# Mutating a minibinder against a YCII-related protein

The target is a YCII-related domain-containing protein from Bacillota.

Target sequence: MSENNSTPSGKMHFMLWSTPARATFRQDMTEEERNIMTQHVAYWTDKQTQGIALVFGPVLKNPAAPNGLGIVEAENEAQVSKWIAEDPAVIGGVMTTEFYPMLATLPKSYPRS

Starting binder sequence: SRRLADFFPEIIKILRSGDPNAVEKLSKLLKGFDLYTVRRFARFTLFLYPNDPQVRAVLRELIRKVEEEIRREQ

Folding the sequences together gives this model.
Amino acid sequence: MSENNSTPSGKMHFMLWSTPARATFRQDMTEEERNIMTQHVAYWTDKQTQGIALVFGPVLKNPAAPNGLGIVEAENEAQVSKWIAEDPAVIGGVMTTEFYPMLATLPKSYPRS
Amino acid sequence: SRRLADFFPEIIKILRSGDPNAVEKLSKLLKGFDLYTVRRFARFTLFLYPNDPQVRAVLRELIRKVEEEIRREQ
């Protein structure tokens, strides 16, 4: 029952789930942690511009320490692992990120700007 | 291609400066990025500064200007 979860375009999709270091993180970030998180925002905004991250943002259920959700297109898991490892929030130890393969459909036309 | 990550030190410097021209300086710095990229970045950054009225005011005005420009182009 092994399945290739590639789309018709040959790309795979993954859901990324990032968890902040503590339950009060957004309320009590230090200046250093805030700088790291701003770099994190720049990092994934650039990935959206490149067409890699289709959706990325905080999930507002727990506004004191929101989880981050991302949906990415990738060639394989190794790419996703690399992108997570290079994320400033992961490098700085302020978020941990896990990922899961998923099947996705995309709109016929999707602006990348 | 152009990356926001490459501009990060200058973006933070301007945001924290207290400069009355901060919005103009950010607009000029980010001119080469499409408006939707700037809006996404600014909205997420605003979320990170819940308790800093100075930074929030700069980001809110930048967002307002970008949204006005988007509307004019549609």

All structures and effects on binding here are computed estimates, presumably reasonable but not measured.

## 1. R3P+L4I+F44L

Near the binder's N-terminus, Arg3 rests against target Asp46, while Leu4 touches Thr45 and hydrogen-bonds to Asp46 through its backbone. Binder Phe44, in helix 3, lies on target Val41, Phe56, Gly57 and Pro58. It would seem from the prediction that R3P+L4I+F44L leaves affinity much higher, and this becomes the best design so far.

Pro3 stays on Asp46, Ile4 extends its packing to Ala42 and Asp46, and Leu44 gives up only Gly57. Aliphatic side chains may fit these surfaces more snugly, although the mutations share the credit.

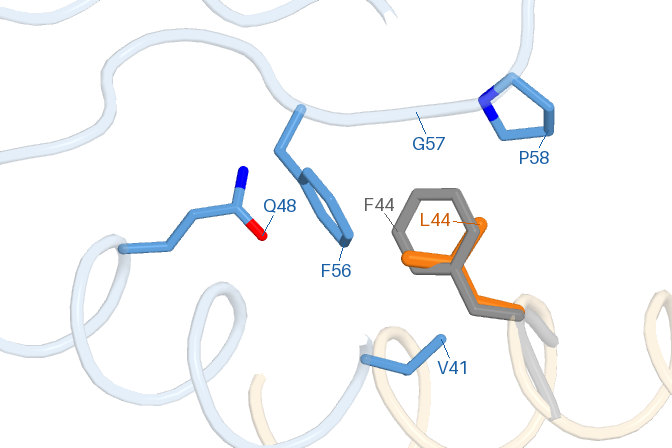
F44L beside target Val41, Gln48, Phe56, Gly57 and Pro58, with the old side chain gray, the new one orange and target residues blue. Here and below, any dashes link polar atoms that lie close in one sampled model; the text follows the consensus of the predictions, so the two can differ.

## 2. L44A

Binder Leu44 covers the hydrophobic patch formed by target Val41, Phe56 and Pro58. Introduced into this binder, L44A is a predicted setback for binding, so leucine stays.

Ala44 reaches only Val41. Binder Ala5 picks up target Ala42, but this probably cannot make up for leaving the patch partly uncovered.

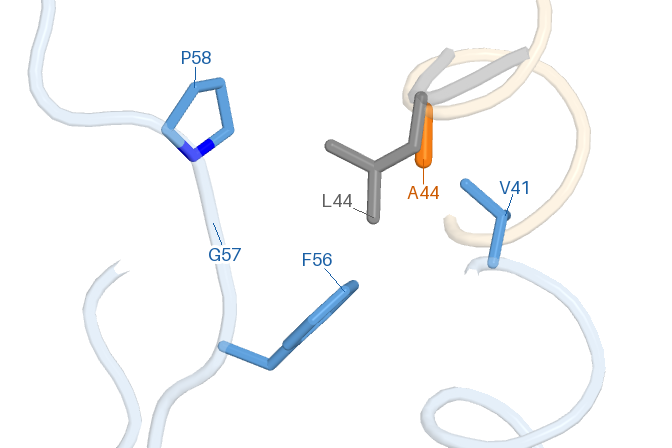
L44A with target Val41, Phe56, Gly57 and Pro58.

## 3. I4Y

Binder Ile4, in helix 1, nestles against target Ala42, Thr45 and Asp46. If you make I4Y, predicted binding drops sharply, and the variant is discarded.

Tyr4 keeps the backbone hydrogen bond to Asp46 but packs only against Thr45. A large, rigid ring may sit poorly against this part of the target helix.

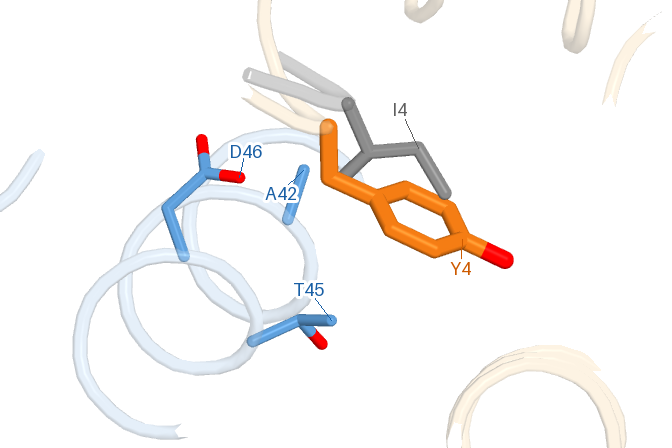
I4Y with target Ala42, Thr45 and Asp46.

## 4. P3K+I4L+R40I

Binder Pro3 touches target Asp46, Ile4 spans Ala42, Thr45 and Asp46, and binder Arg40 in helix 3 hydrogen-bonds to target Gln48. P3K+I4L+R40I weakens predicted binding and is not kept.

Lys3 still touches Asp46, without forming a salt bridge, and the packing of Leu4 shrinks to Thr45. Ile40 meets target Phe56, but its hydrocarbon side chain cannot hydrogen-bond to Gln48. Either loss could contribute.

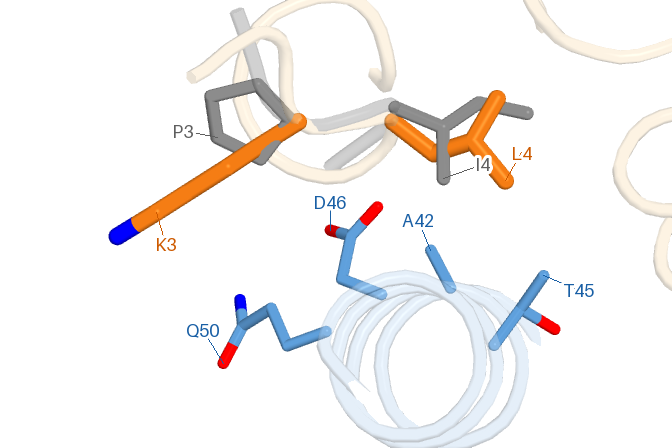
I4L and P3K with target Ala42, Thr45, Asp46 and Gln50.

## 5. F41T+Y49P

In binder helix 3, Phe41 sits on target Val41 and Ala42, and Tyr49 leans on target Arg34. It would seem that F41T+Y49P leaves predicted affinity far lower, so both aromatics remain.

Thr41 only grazes Val41 and Thr45. Pro49 touches Arg26 and Met29 and has a backbone hydrogen bond to Arg34, while binder Leu48 loses its own. Binder Phe8 shifts from target Asn35 and Gln39 to Ala42. Lost aromatic surface and a proline-distorted helix end are both plausible causes.

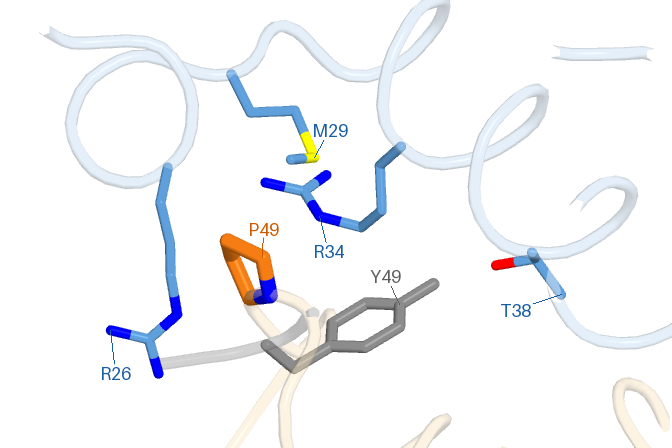
Y49P with target Arg26, Met29, Arg34 and Thr38.

## 6. T37H+F47Y

Both positions lie in binder helix 3, where Thr37 hydrogen-bonds to target Thr49 and Phe47 packs among target Arg26, Pro58, Leu60 and Pro66. Introduced together, T37H+F47Y is a setback for modelled binding and is dropped.

His37 touches Thr45, Asp46 and Thr49, hydrogen-bonding to the last two, and Tyr47 keeps the old ring's contacts. However, binder Ile4 loses Thr45 and Leu44 loses Pro58. The new polar contacts may come at the expense of packing elsewhere.

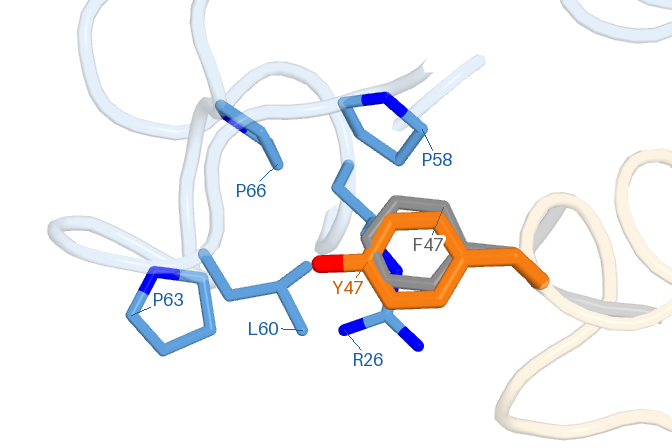
F47Y with target Arg26, Pro58, Leu60, Pro63 and Pro66.

## 7. L44F+F47I

Binder Leu44 and Phe47 share target Pro58, with the leucine also covering Val41 and Phe56 and the ring reaching Arg26, Leu60 and Pro66. If you make L44F+F47I, binding is expected to fall steeply, so neither mutation is retained.

Phe44 regains Gly57, but the shorter Ile47 loses Leu60 and Pro66. That loss suggests position 47 needs a ring's reach, though restoring Phe44 may also carry a cost.

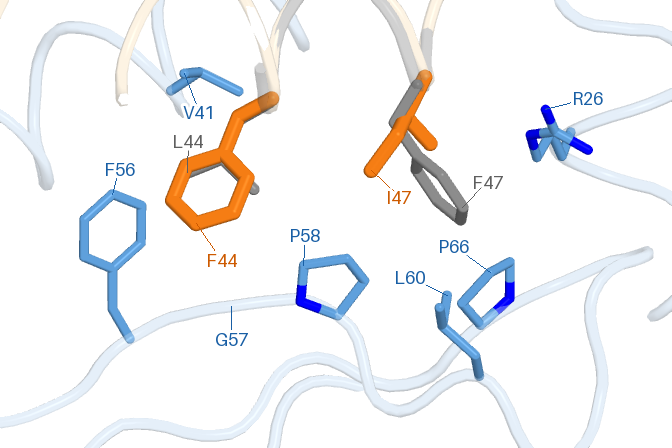
L44F and F47I with target Arg26, Val41, Phe56, Gly57, Pro58, Leu60 and Pro66.

## 8. L44W

Binder Leu44 rests on target Val41, Phe56 and Pro58. L44W weakens computed binding, and leucine is kept.

The tryptophan holds those contacts and adds Gly57 and the target's own Trp44, while binder Leu48 gains Val41. The contacts alone do not explain the decline. Since alanine also fares worse, the patch seems to prefer a medium-sized side chain.

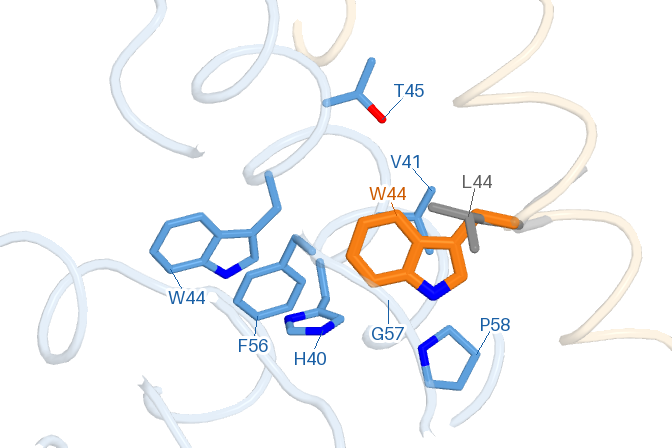
L44W with target His40, Val41, Trp44, Thr45, Phe56, Gly57 and Pro58.

## 9. I4N+R40A+N51D

Binder Ile4 packs against target Ala42, Thr45 and Asp46, Arg40 hydrogen-bonds to target Gln48, and Asn51, in the loop after helix 3, brushes target Gln27. It would seem from the model that I4N+R40A+N51D leaves affinity much lower, and it is set aside.

None of the new residues holds a lasting contact. Binder Pro3 and Ala5 also let go of Asp46, although Thr37 gains packing against target Thr49. Polar Asn4 may loosen the whole N-terminus, but its effect is not isolated.

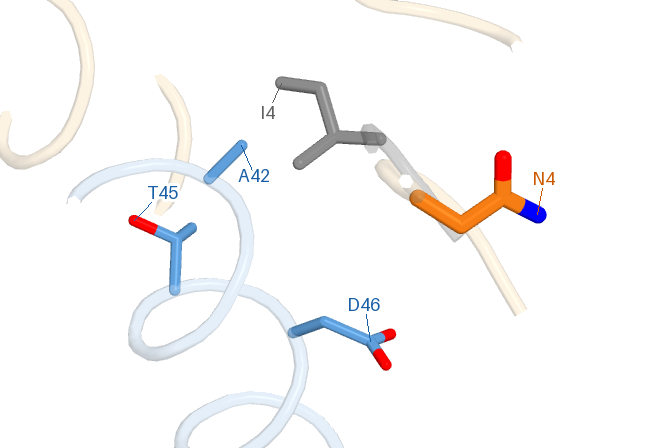
I4N with target Ala42, Thr45 and Asp46.

## 10. Y49W+P50E

At the end of binder helix 3, Tyr49 lies against target Arg34, and the following Pro50 touches target Arg26. Introduced into this binder, Y49W+P50E is a predicted improvement and becomes the best design so far.

Trp49 stays on Arg34 and adds a hydrogen bond to target Thr38, Glu50 forms a salt bridge with Arg26, and binder Ile12 gains target Asn35. An indole offers a broad face and a hydrogen-bond donor, and a carboxylate complements arginine's positive charge, so either mutation could be responsible.

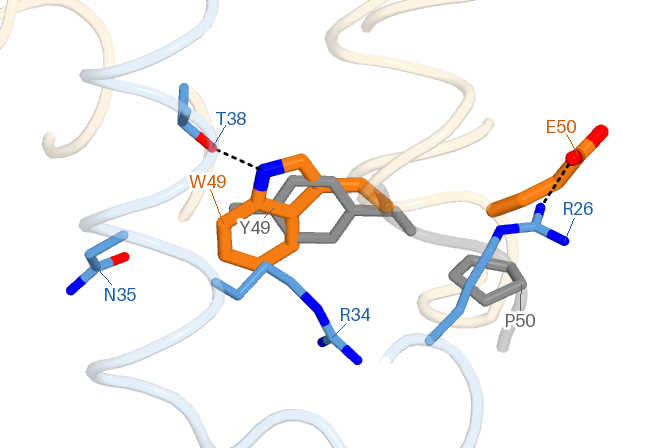
Y49W and P50E with target Arg26, Arg34, Asn35 and Thr38.

## 11. I4M+Y36Q

Binder Ile4 contacts target Ala42, Thr45 and Asp46, while Tyr36 in helix 3 touches Arg112 in the target's tail. If you make I4M+Y36Q, predicted binding stays about put, and the best design so far stands.

Gln36 has no stable partner, suggesting that the tail contact matters little. Met4 keeps only Thr45 and the backbone bond to Asp46, just as Tyr4 does. Tyrosine's penalty therefore more likely reflects its shape than the missing contacts.

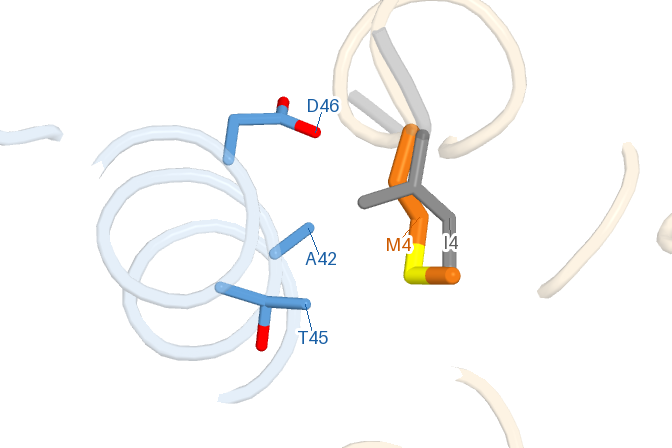
I4M with target Ala42, Thr45 and Asp46.

## 12. F8V

Binder Phe8, in helix 1, lies across target Asn35, Thr38 and Gln39. F8V strengthens predicted binding and is carried forward in the best design so far.

Val8 keeps Thr38 and Gln39 but releases Asn35, and binder Ala5 now reaches target Ala42. A smaller hydrophobic side chain may let helix 1 settle more closely against the target.

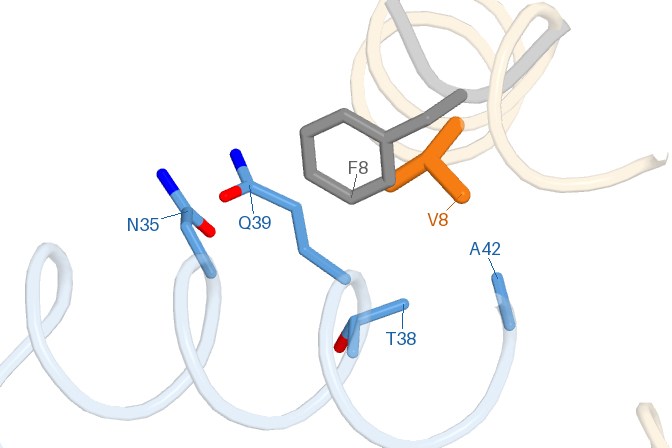
F8V with target Asn35, Thr38, Gln39 and Ala42.

## 13. R39A

Binder Arg39, in helix 3, hydrogen-bonds to the backbone of Ser113, the target's last residue. It would seem that R39A leaves computed affinity roughly where it was, and the mutation is not adopted.

Ala39 makes no persistent contact. A bond to a chain end, which is probably mobile and exposed to water, may be worth little.

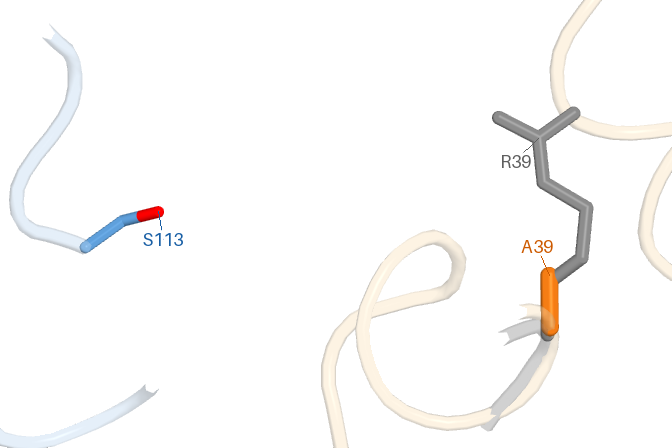
R39A with target Ser113.

## 14. A5Q+N51Q

Binder Ala5 touches target Ala42 and bonds to Asp46 through its backbone, while binder Asn51 now hydrogen-bonds to target Arg34. Introduced here, A5Q+N51Q is a roughly neutral change for predicted binding and is not taken up.

Gln5 keeps alanine's contacts and adds target Tyr43, whereas Gln51 merely skims Arg26, Gln27 and Arg34. The gain and loss may cancel, or both may be minor.

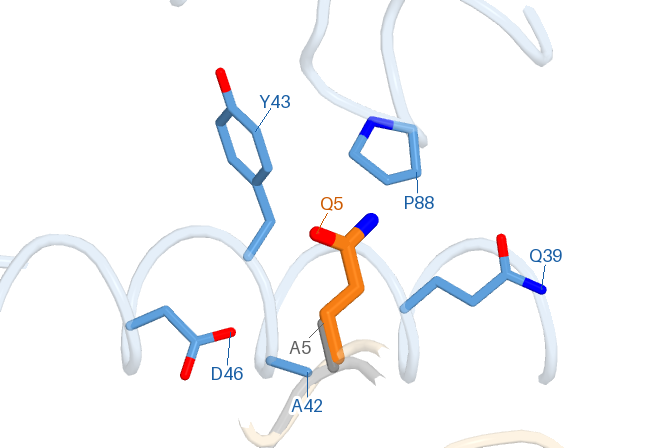
A5Q with target Gln39, Ala42, Tyr43, Asp46 and Pro88.

## 15. L44A+L48S

Binder Leu44 covers target Val41, Phe56 and Pro58. One helical turn along, Leu48 packs against Met37, Thr38 and Val41, with a backbone hydrogen bond to Arg34. If you make L44A+L48S, modelled binding goes down, so both leucines stay.

Ala44 retains only Val41, and Ser48 touches only target Met29. Binder Ala5 and Tyr36 also lose target Ala42 and Arg112, respectively. Reduced hydrophobic burial is the likely reason, but L44A is unfavorable alone, so serine's share is unclear.

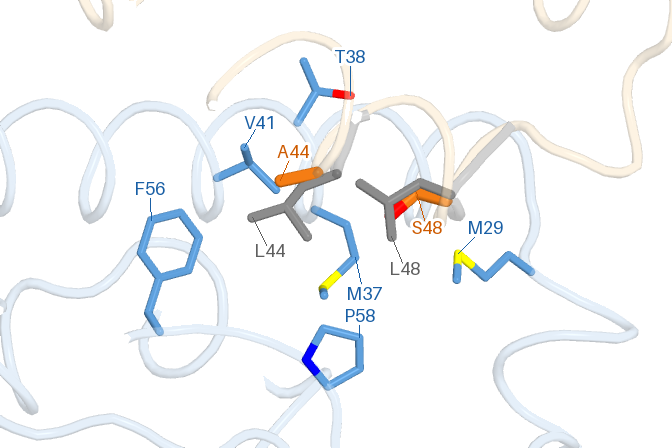
L48S and L44A with target Met29, Met37, Thr38, Val41, Phe56 and Pro58.

## 16. V8N+T37P+F41S

Binder Val8 contacts target Thr38 and Gln39, Thr37 now only lightly touches target Thr45 and Thr49, and Phe41 sits on target Val41 and Ala42. V8N+T37P+F41S greatly weakens predicted binding and is discarded.

The complex no longer has a reliable predicted arrangement, so new contacts cannot be assigned. Replacing hydrophobic residues with polar ones while putting proline into helix 3 could disrupt both interface and fold.

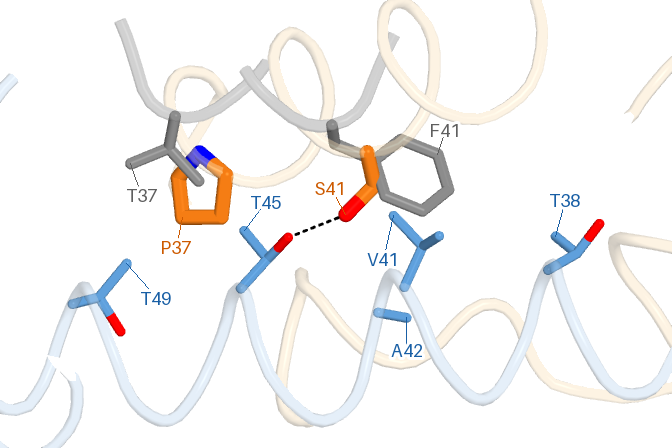
F41S and T37P with target Thr38, Val41, Ala42, Thr45 and Thr49.

## 17. P3R+I4L

Binder Pro3 and Ile4 both touch target Asp46, and Ile4 also meets Ala42 and Thr45. It would seem that P3R+I4L, which restores the starting residues, leaves predicted affinity about where it was, so Pro3 and Ile4 remain.

Arg3 hardly reaches Asp46, while Leu4 keeps Ala42, Thr45 and the backbone bond. Binder Phe41 gains target Thr38 as Ala5 loses Ala42. This tolerance points to F44L as the main contributor in variant 1, though the surrounding sequence has since changed.

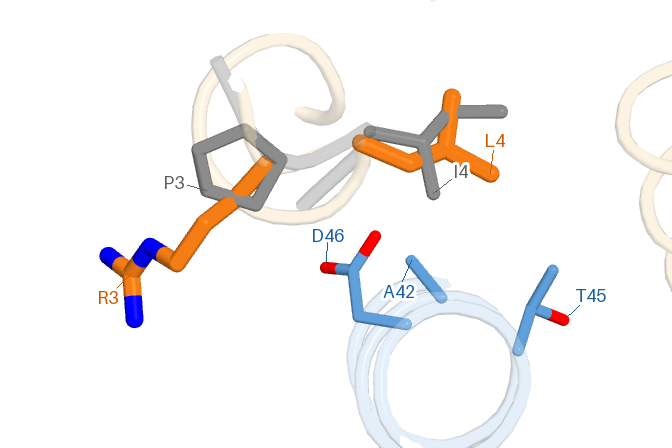
I4L and P3R with target Ala42, Thr45 and Asp46.

## What the predictions favor

The best design overall is variant 12, which carries R3P+L4I+F8V+F44L+Y49W+P50E. Its interface is confidently modelled, and it is predicted to bind far better than the starting binder.

Final binder sequence: SRPIADFVPEIIKILRSGDPNAVEKLSKLLKGFDLYTVRRFARLTLFLWENDPQVRAVLRELIRKVEEEIRREQ

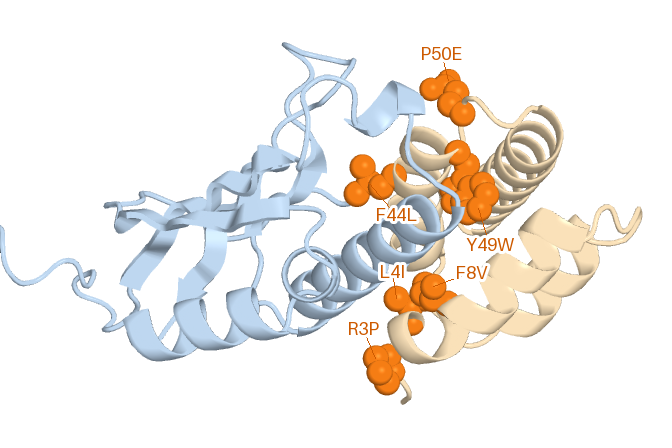
The final complex, with the target pale blue, the binder pale orange and side chains that differ from the start as orange spheres.

The predictions favor a hydrophobic face on binder helix 3, with leucine at position 44 on target Val41, Phe56 and Pro58. Phe41, Phe47 and Leu48 appear worth keeping around it, although they are only tested alongside other mutations. At the helix end, Trp49 and Glu50 are favored as a pair, engaging target Arg34, Thr38 and Arg26.

On binder helix 1, position 4 suits isoleucine, leucine or methionine against target Thr45, with its backbone bonded to Asp46. Position 8 favors compact valine over phenylalanine. The binder's contacts with the target's tail, from Tyr36 and Arg39, seem dispensable.

The predictions argue against tyrosine at binder position 4 and against alanine or tryptophan at 44. Combinations that put small polar residues on the hydrophobic face or proline in helix 3 also fare poorly. Across these variants, a good fit appears to matter more than extra contacts.